# A minibinder against a helix-turn-helix protein, followed swap by swap

The target is a helix-turn-helix protein from the bacterium Algoriphagus, and the chain used here may be a single domain of it. Target sequence: MNRDIFVKIGKIESALHWVEKSQLIDFAHEVNVLFLEEKILFRILEANSFELTVRITQGKPENLPTKSTKELSLVAKNLFGKYFPYHQIQTRAIPYREIPAKEIRPVTIKTRLKEQGISLNQIARETGIPRAQIYDWVQGVEPLNAVTRAMFYYMLK

The site combines two kinds of surface. Strands and loops offer positive charge, with Lys8, Arg43, Arg55 and Arg97 set among greasy residues such as Phe35, Leu41 and Ile94. Helices offer a mostly nonpolar face that includes Val147, Ala150, Met151, Tyr154 and Met155. Near them, Thr127 and Gly128 lie at a helix end.

The binder is a minibinder of 88 residues. Its helix 3 and helix 4 supply most of the contacts. Starting design: SVDESDLSPEEREELRAEQIEELGELLEEGDLDALAEAAVEEAADGYQAIELLSNFLEAIQEDYDEEEFDIILWSLAKRFIKALVASN

Predicted starting complex, target first:
Amino acid sequence: MNRDIFVKIGKIESALHWVEKSQLIDFAHEVNVLFLEEKILFRILEANSFELTVRITQGKPENLPTKSTKELSLVAKNLFGKYFPYHQIQTRAIPYREIPAKEIRPVTIKTRLKEQGISLNQIARETGIPRAQIYDWVQGVEPLNAVTRAMFYYMLK
Amino acid sequence: SVDESDLSPEEREELRAEQIEELGELLEEGDLDALAEAAVEEAADGYQAIELLSNFLEAIQEDYDEEEFDIILWSLAKRFIKALVASN
Repeated sequence: MNRDIFVKIGKIESALHWVEKSQLIDFAHEVNVLFLEEKILFRILEANSFELTVRITQGKPENLPTKSTKELSLVAKNLFGKYFPYHQIQTRAIPYREIPAKEIRPVTIKTRLKEQGISLNQIARETGIPRAQIYDWVQGVEPLNAVTRAMFYYMLK
Repeated sequence: SVDESDLSPEEREELRAEQIEELGELLEEGDLDALAEAAVEEAADGYQAIELLSNFLEAIQEDYDEEEFDIILWSLAKRFIKALVASN
């Protein structure tokens, strides 16, 4: 199945029939190089006979600098424009960013609340979350998931 | 926002499944801001909004490459918190 060589382009199955069969291996190779060297991934968001919308994301490259939104969009337009010459290529780029929110723990939250003089009632008012629930997260009674860690990171930054 | 206090457990579960499906449609359209705003708007309070978004992310996780999912998750979480605070 051609989709097996395109694992770094999500939802490509809906668009592959527009790519010349003689070009499929070259297309897959270029996609793979972009992932291996720069941690760039693609996903087809919308496709019709004249327009292709592609999301492009970048993880953390091992040895190369990250690319900006504009640079990632150019990568996607050059790549997809080559293999989809009769399509307009629209892009949605998400550049790499460090995510310190992953490291938030209850002790981190307590420390930042004290440092900033922010009460649990203030958090509750700003978020519409019951104070009792905020207390349980801060005390470590209830585990923090990714969304909850993001909340405390951005509110106590 | 939806008032969930009058719903049976079965009705709440059905509502949640419908909400998750709606968020999935927004993700497929690529509108991450609309997705974050919908998660806040559809839930009864901030805790339920966090639960909805977290359940949605768990539901879609297997459909994505691990690195792509991680990027989507944190981008959505950031947008979601901004929308949550703005709504209160």

Nothing here was measured in a laboratory: the structures and the effects on binding are all computational predictions. Each trial makes several swaps at once in the parent, the best design so far, and a trial that improves on the parent replaces it.

1. Trial 1 makes four swaps: L32V in helix 2, and F80Y, I81V and V85A in helix 4. In the parent, Leu32 rests on the target's Ile94, Phe80 on Val147, Ile81 on Ala150 and Met151, and Val85 on Met155. The modelled interface deteriorates sharply, and the parent stays. The new pose is too uncertain to read contacts from. Three of the swaps trim greasy side chains and the fourth adds a polar hydroxyl, so a weaker nonpolar fit is a plausible cause.

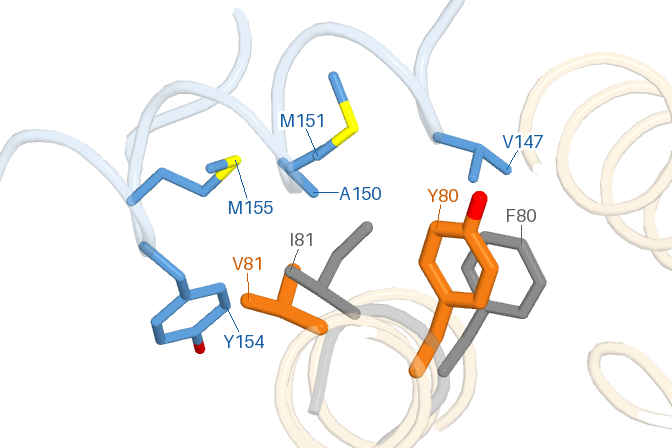
I81V and F80Y near the target's Val147, Ala150, Met151, Tyr154 and Met155, with old side chains in gray, new ones in orange and the target in blue. In every panel, a dashed line is a polar contact in that particular model; the text goes by what most predictions agree on, which may be fewer bonds.

2. Trial 2 combines L53Y in helix 3 with E67D and F80I in helix 4. The parent's Leu53 and Phe80 both lie against the target's Val147, while Glu67 covers Phe35. With these swaps the modelled interface deteriorates, so the parent is kept. Tyr53 still meets Val147, and Asp67 even gains a salt bridge to Lys8 and contact with Leu41. Ile80, however, only grazes Val147, perhaps because it is smaller than phenylalanine.

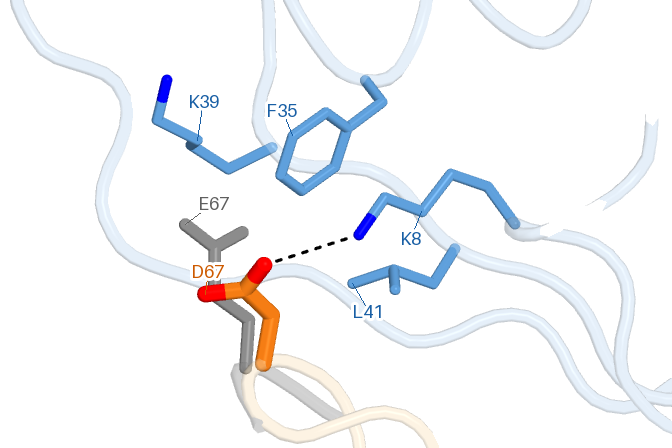
E67D near the target's Lys8, Phe35, Lys39 and Leu41.

3. Trial 3 brings D45N, in the loop before helix 3, S54N in helix 3 and E68D in helix 4. Asp45 lightly touches the target's Gly128 and Pro130, Ser54 hydrogen-bonds to Asn145, and Glu68 forms a salt bridge with Arg43. The result is a modelled interface that deteriorates, and the parent remains. Asn54 now leans on Asn145 and Val147 without the hydrogen bond. Asp68 has no lasting contact, probably because its side chain is shorter, and the salt bridge from Asp65 to Lys8 is lost as well.

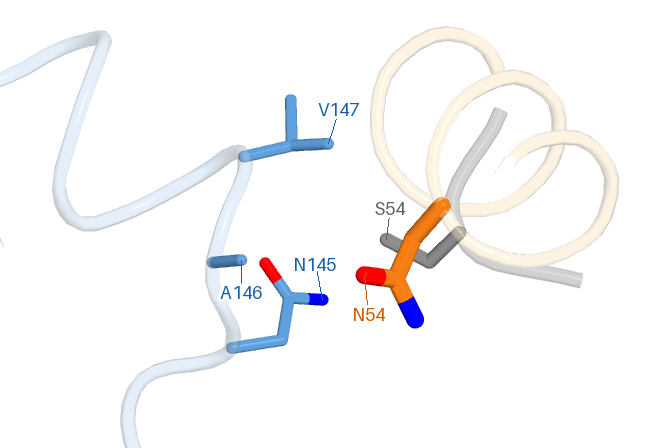
S54N near the target's Asn145, Ala146 and Val147.

4. Trial 4 introduces three large side chains: I50W in helix 3, and E68Y and A77F in helix 4. Ile50 sits on the target's Val147, Glu68 pairs with Arg43, and Ala77 makes slight contact with Ala150. The modelled interface deteriorates sharply; the parent is unchanged. No trustworthy pose emerges, so the contacts cannot explain the result. Crowding is one possibility, and the loss of negative charge opposite Arg43 is another.

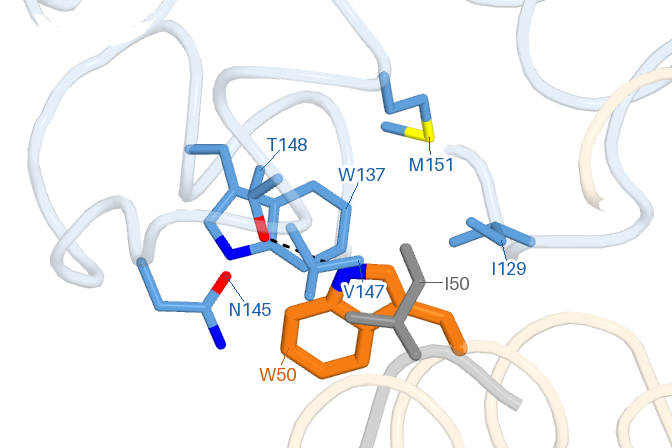
I50W near the target's Ile129, Trp137, Asn145, Val147, Thr148 and Met151.

5. Trial 5 pairs Y64F, in the loop before helix 4, with E68M and I71T in that helix. Tyr64 and Glu68 both lie on the target's Arg43, Glu68 with a salt bridge, and Ile71 covers Thr57 and Ile94. A sharp deterioration of the modelled interface follows, and the parent holds. Phe64 merely brushes Arg55, Met68 moves onto Thr57, and Thr71 skims Pro95, Tyr96 and Arg97. Methionine has no charge to offer Arg43, which may be part of the cost.

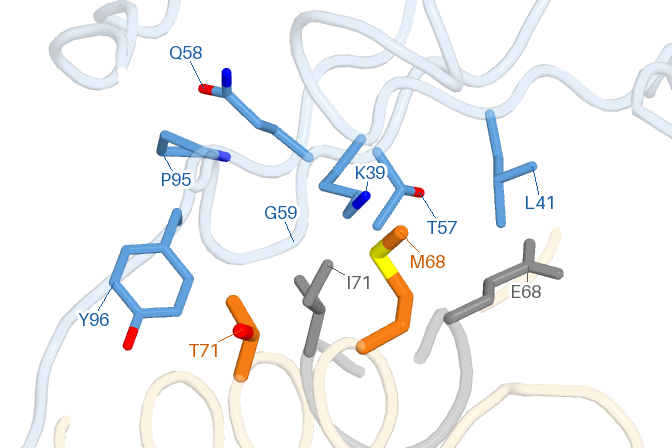
E68M and I71T near the target's Lys39, Leu41, Thr57, Gln58, Gly59, Pro95 and Tyr96.

6. Trial 6 sets larger aromatic rings at three places: Y47W in helix 3, and E67Y and L84F in helix 4. Tyr47 lies against the target's Gln133 and Trp137, Glu67 against Phe35, and Leu84 against Thr127. Again the modelled interface deteriorates sharply, leaving the parent in place. All three new residues keep their old partners, and Trp47 adds Ile129 while Tyr67 adds Leu41. The losses are elsewhere: Gly46 gives up its backbone hydrogen bond with Gly128, and Glu68 its salt bridge with Arg43. The added bulk may have displaced these neighbors.

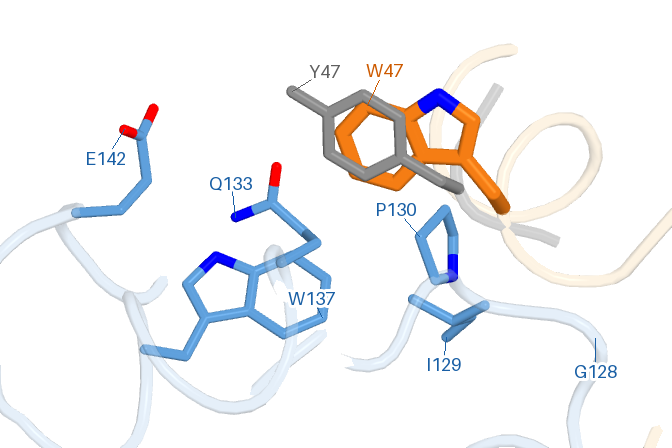
Y47W near the target's Gly128, Ile129, Pro130, Gln133, Trp137 and Glu142.

7. Trial 7 makes four swaps: I50T in helix 3, Y64H in the following loop, and I72L and K78E in helix 4. Ile50 rests on the target's Val147, Tyr64 on Arg43 and Lys78 on Tyr154, while Ile72 only skims Arg55 and Ile94. The modelled interface improves, and this design becomes the parent. Thr50 makes only light contacts, but His64 keeps Arg43 and hydrogen-bonds to Arg55, and Leu72 settles on Arg55. Glu78 stays on Tyr154 and forms a salt bridge with Arg97. Replacing a positive charge with a negative one beside Arg97 probably helps, though the four swaps are not separated.

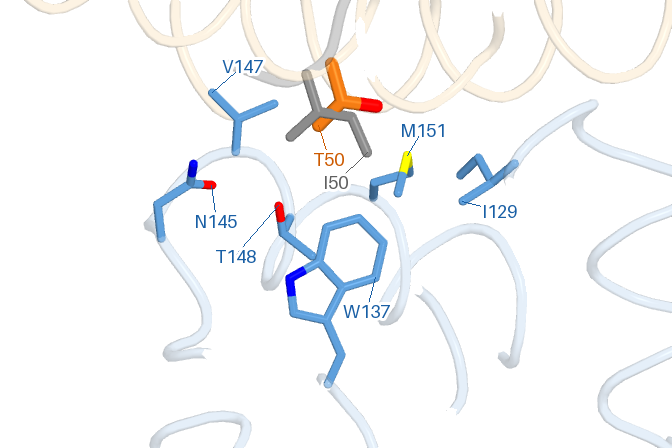
I50T near the target's Ile129, Trp137, Asn145, Val147, Thr148 and Met151.

8. Trial 8 applies L57P in helix 3, D65S in the loop after it, V85L in helix 4 and N88T at the chain's end. Leu57 barely meets the target's Val147, Asp65 has a salt bridge with Lys8, Val85 lies on Glu126, and the side chain of Asn88 hydrogen-bonds to the backbone of Thr127. The modelled interface deteriorates sharply, and the parent stays. Leu85 reaches Met155 and Thr88 bonds to the backbone of Glu126, but Ser65 cannot replace the salt bridge. Backbone hydrogen bonds from Glu29 and Gly46 also vanish. Proline fits poorly inside a helix, which may contribute.

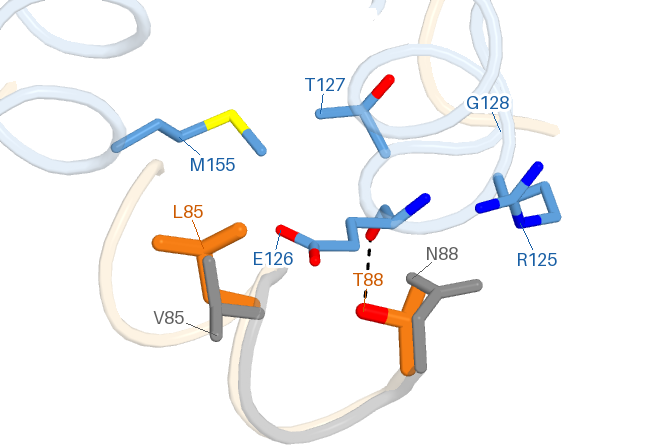
N88T and V85L near the target's Arg125, Glu126, Thr127, Gly128 and Met155.

9. Trial 9 consists of L53V in helix 3, W74Q in helix 4 and N88E at the end of the chain. Leu53 sits on the target's Val147, Trp74 spans Ile99, Pro100, Ala150, Tyr153 and Tyr154, and Asn88 bonds to the backbone of Thr127. The modelled interface deteriorates sharply, so the parent is retained. Val53 keeps Val147, and Glu88 lies on Thr127 and Gly128. Gln74 gains a hydrogen bond to the backbone of Ile99 but leaves Ala150 and both tyrosines, a likely cost of trading a broad aromatic ring for a polar chain.

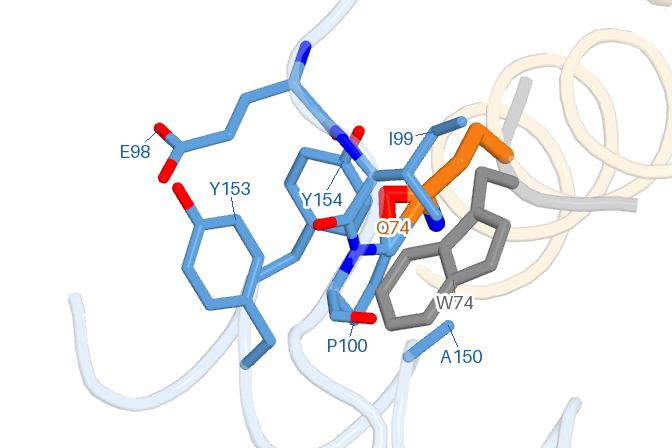
W74Q near the target's Glu98, Ile99, Pro100, Ala150, Tyr153 and Tyr154.

10. Trial 10 takes D45R in the loop before helix 3, and L72T, L73K and I81A in helix 4. Asp45 has faint contact with the target's Gly128 and Pro130, Leu72 covers Arg55, Leu73 covers Ala146, and Ile81 covers Met151 and Met155. The modelled interface deteriorates sharply, and the parent survives. The pose is unreliable, so no contact can be blamed. Still, the swaps remove nonpolar surface at three positions in helix 4, which may matter.

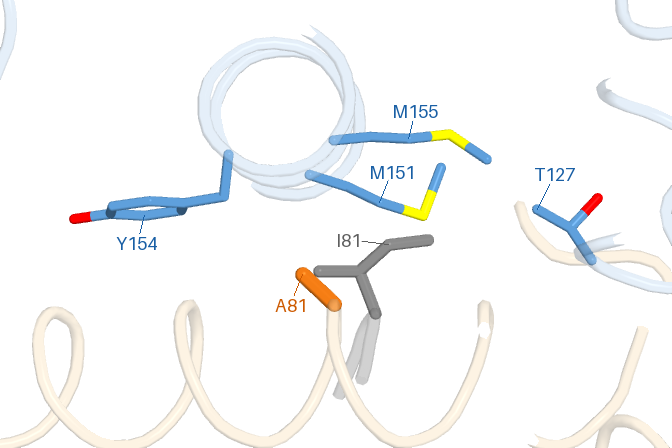
I81A, with the variant laid onto the earlier design's pose, near the target's Thr127, Met151, Tyr154 and Met155.

11. Trial 11 tests W74M and E78F in helix 4 with N88Q at the chain's end. Trp74 covers the target's Ile99, Pro100, Ala150, Tyr153 and Tyr154, Glu78 holds its salt bridge with Arg97, and Asn88 bonds to the backbone of Thr127. The modelled interface deteriorates, and the parent is not replaced. Met74 keeps much of the old patch, and Gln88 touches Glu126, Thr127 and Gly128. Phe78 still lies on Arg97 and Tyr154, but without a charge it cannot form the salt bridge, a probable weakness.

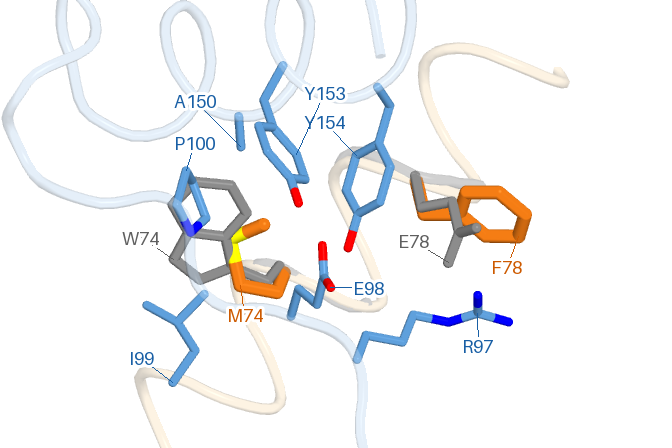
W74M and E78F near the target's Arg97, Glu98, Ile99, Pro100, Ala150, Tyr153 and Tyr154.

12. Trial 12 joins A44S, before helix 3, and H64Y, before helix 4, to L72I and W74Q in helix 4. Ala44 has no lasting contact; His64 lies on the target's Arg43 and bonds to Arg55, Leu72 covers Arg55, and Trp74 spans the patch from Ile99 to Tyr154. The modelled interface deteriorates sharply; the parent carries on. Tyr64 loses the bond to Arg55, and Ile72 just grazes that residue. Gln74 bonds to the backbone of Arg97 and Ile99 but, as in trial 9, leaves Ala150 and the tyrosines, so lost aromatic cover is again a fair suspicion.

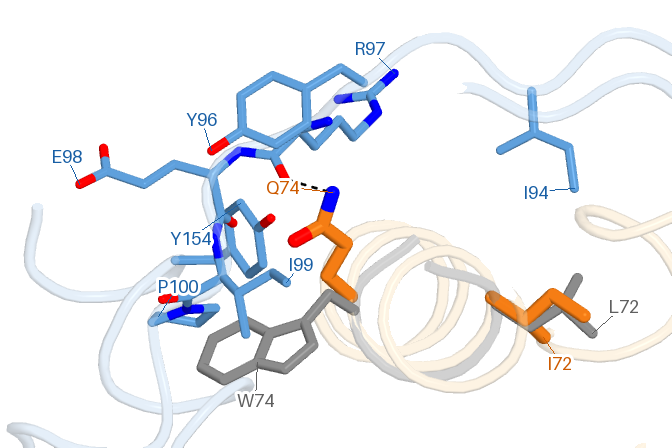
W74Q and L72I near the target's Ile94, Tyr96, Arg97, Glu98, Ile99, Pro100 and Tyr154.

13. Trial 13 places Y47M, E51D and L53P in helix 3. Tyr47 lies on the target's Gln133 and Trp137 and hydrogen-bonds to Glu142, Glu51 sits uncomfortably near the like-charged Glu142, and Leu53 covers Val147. The modelled interface deteriorates sharply, and the parent stands. The binder shifts on the target, none of the three new residues keeps a stable contact, and Gly46 loses its backbone bond with Gly128. Proline within the helix is a likely contributor, though the trial does not isolate it.

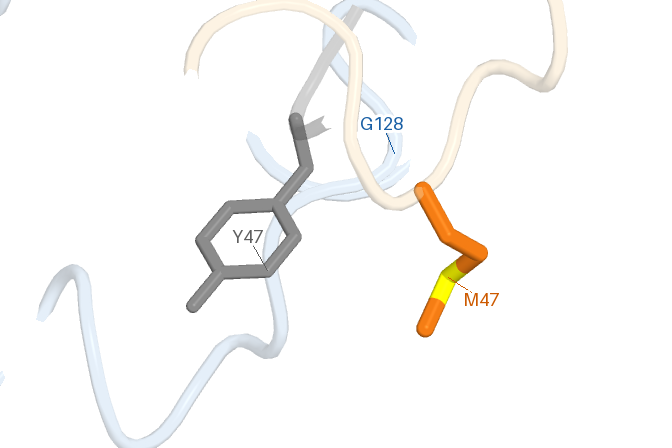
Y47M, with the old binder laid onto the new pose, near the target's Gly128.

14. Trial 14 uses Y47F in helix 3 and E68R, F80L and L84N in helix 4. Tyr47 touches the target's Gln133 and Trp137 and bonds to Glu142, Glu68 forms salt bridges with Arg43 and Arg55, Phe80 lies on Met151, and Leu84 on Thr127. The modelled interface deteriorates sharply, with no change of parent. The pose cannot be trusted in detail, but an arginine at 68 would put positive charge near two target arginines, and repulsion is a reasonable inference.

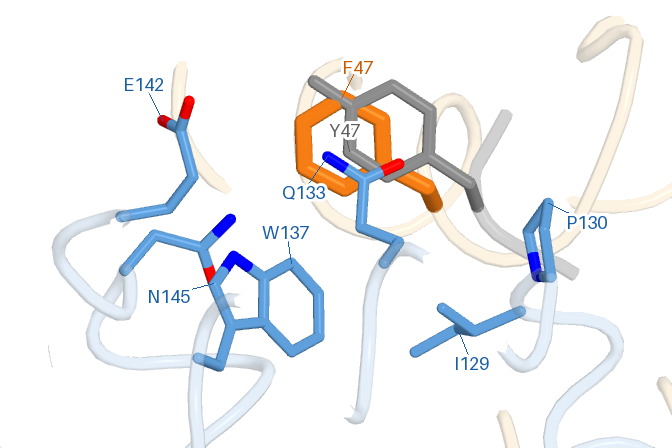
Y47F near the target's Ile129, Pro130, Gln133, Trp137, Glu142 and Asn145.

15. Trial 15 tries W74Y and E78D in helix 4 with N88Y at the chain's end. Trp74 covers the target's Ile99, Pro100, Ala150, Tyr153 and Tyr154, Glu78 pairs with Arg97 and touches Tyr154, and Asn88 bonds to the backbone of Thr127. The modelled interface improves, and this design becomes the parent. Tyr74 keeps all of its predecessor's partners except Tyr153, Asp78 retains the salt bridge, and Tyr88 lies across Thr127 and Gly128. Keeping an aromatic ring at 74 and an acid at 78 may preserve what matters there, while the share owed to Tyr88 remains unknown.

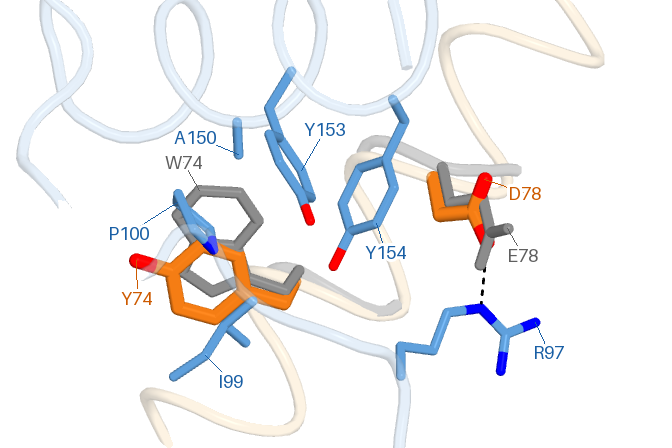
W74Y and E78D near the target's Arg97, Ile99, Pro100, Ala150, Tyr153 and Tyr154.

16. Trial 16 has L53I in helix 3, H64R in the next loop and Y88H at the chain's end. Leu53 covers the target's Val147, His64 covers Arg43, and Tyr88 covers Thr127 and Gly128. The modelled interface deteriorates, and the parent is kept. Ile53 and His88 hold their old partners, His88 adding Glu126. Arg64 now sits close to Arg43 and Arg55, where like charges should repel.

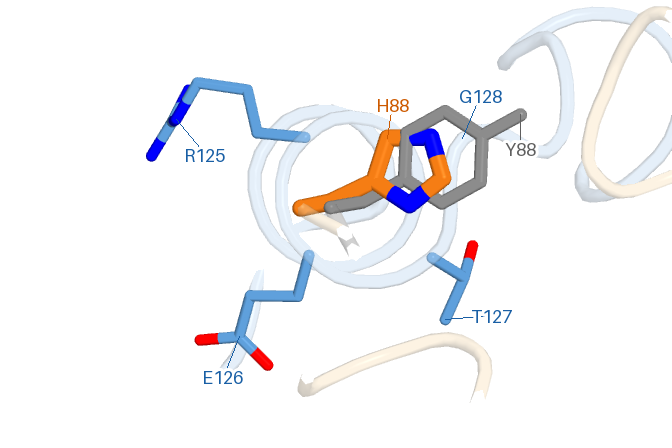
Y88H near the target's Arg125, Glu126, Thr127 and Gly128.

17. Trial 17 sets L53F in helix 3 beside A77W and D78E in helix 4. Leu53 rests on the target's Val147, Ala77 on Ala150 and Tyr154, and Asp78 pairs with Arg97. The modelled interface deteriorates sharply, leaving the parent as it was. No dependable pose results. Asp78 and Glu78 carry the same charge, so the added bulk at 53 and 77 is the likelier problem, though this is unproven.

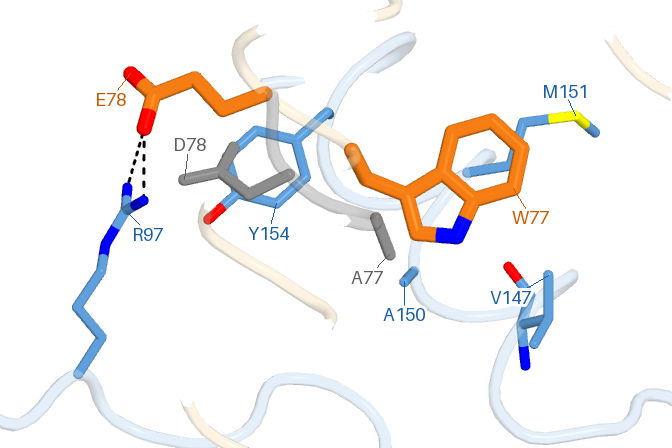
A77W and D78E near the target's Arg97, Val147, Ala150, Met151 and Tyr154.

18. Trial 18 exchanges three helix 4 residues: L72V, Y74N and D78Y. Leu72 covers the target's Arg55, Tyr74 covers Ile99, Pro100, Ala150 and Tyr154, and Asp78 pairs with Arg97 while touching Tyr154. The modelled interface deteriorates, and the parent stays. Val72 only skims Arg55 and Ile94, Asn74 keeps Ile99 alone, and Tyr78 touches Arg97 and Tyr154 without a salt bridge. The small polar asparagine probably covers the nonpolar patch poorly.

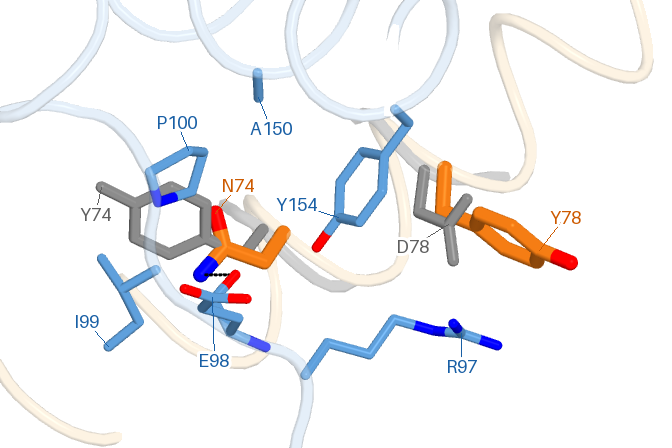
Y74N and D78Y near the target's Arg97, Glu98, Ile99, Pro100, Ala150 and Tyr154.

The best design is therefore the one from trial 15, which also carries the swaps of trial 7. Its modelled interface is greatly improved over the starting design. Final sequence: SVDESDLSPEEREELRAEQIEELGELLEEGDLDALAEAAVEEAADGYQATELLSNFLEAIQEDHDEEEFDILLYSLADRFIKALVASY

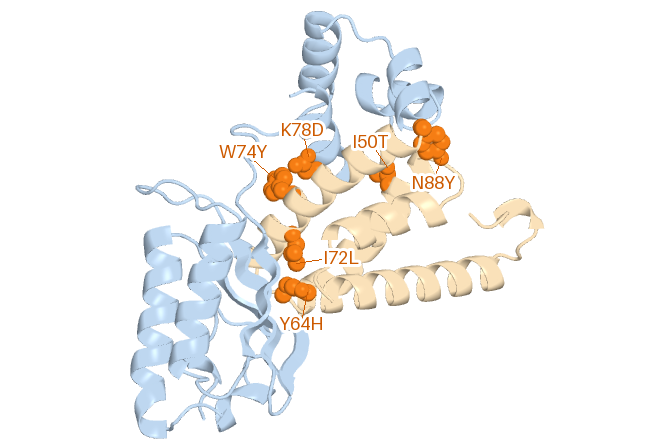
The whole final complex, with the target in pale blue, the binder in pale orange and the side chains that differ from the start as orange spheres.

What does this target want from a binder? Every trial mixed several swaps, so these lessons are what the predictions favor, not proven effects of single residues.

Opposite the target's arginines, they favor acids. Glutamate at 68 faces Arg43 and Arg55, and its replacement by aspartate, tyrosine, methionine or arginine always came with a loss. At 78, both gains brought in an acid facing Arg97, while phenylalanine and tyrosine there accompanied losses. Asp65 pairs with Lys8 and seems worth keeping. At 64, histidine is favored over arginine, which adds like charge.

Against Ile99, Pro100, Ala150 and Tyr154, position 74 favors a broad aromatic side chain. Tyrosine was part of a gain, whereas glutamine, asparagine and methionine appeared only in losses. Tyrosine is also favored at 47, beside Gln133 and Trp137, and at 88, over Thr127 and Gly128.

The nonpolar helical face favors the original greasy residues: Leu53, Leu73, Phe80, Ile81 and Leu84. No replacement tried at these positions came with a gain, even where contact survived. Leucine at 72 suits Arg55 better than the isoleucine or valine that only graze it. Threonine at 50 is tolerated within a gain, although its own contacts do not show why.

The things to avoid are positive charge near the arginines, proline within helix 3, small or polar replacements on the greasy face, and large rings at 50 or 77, where the poses became unreliable.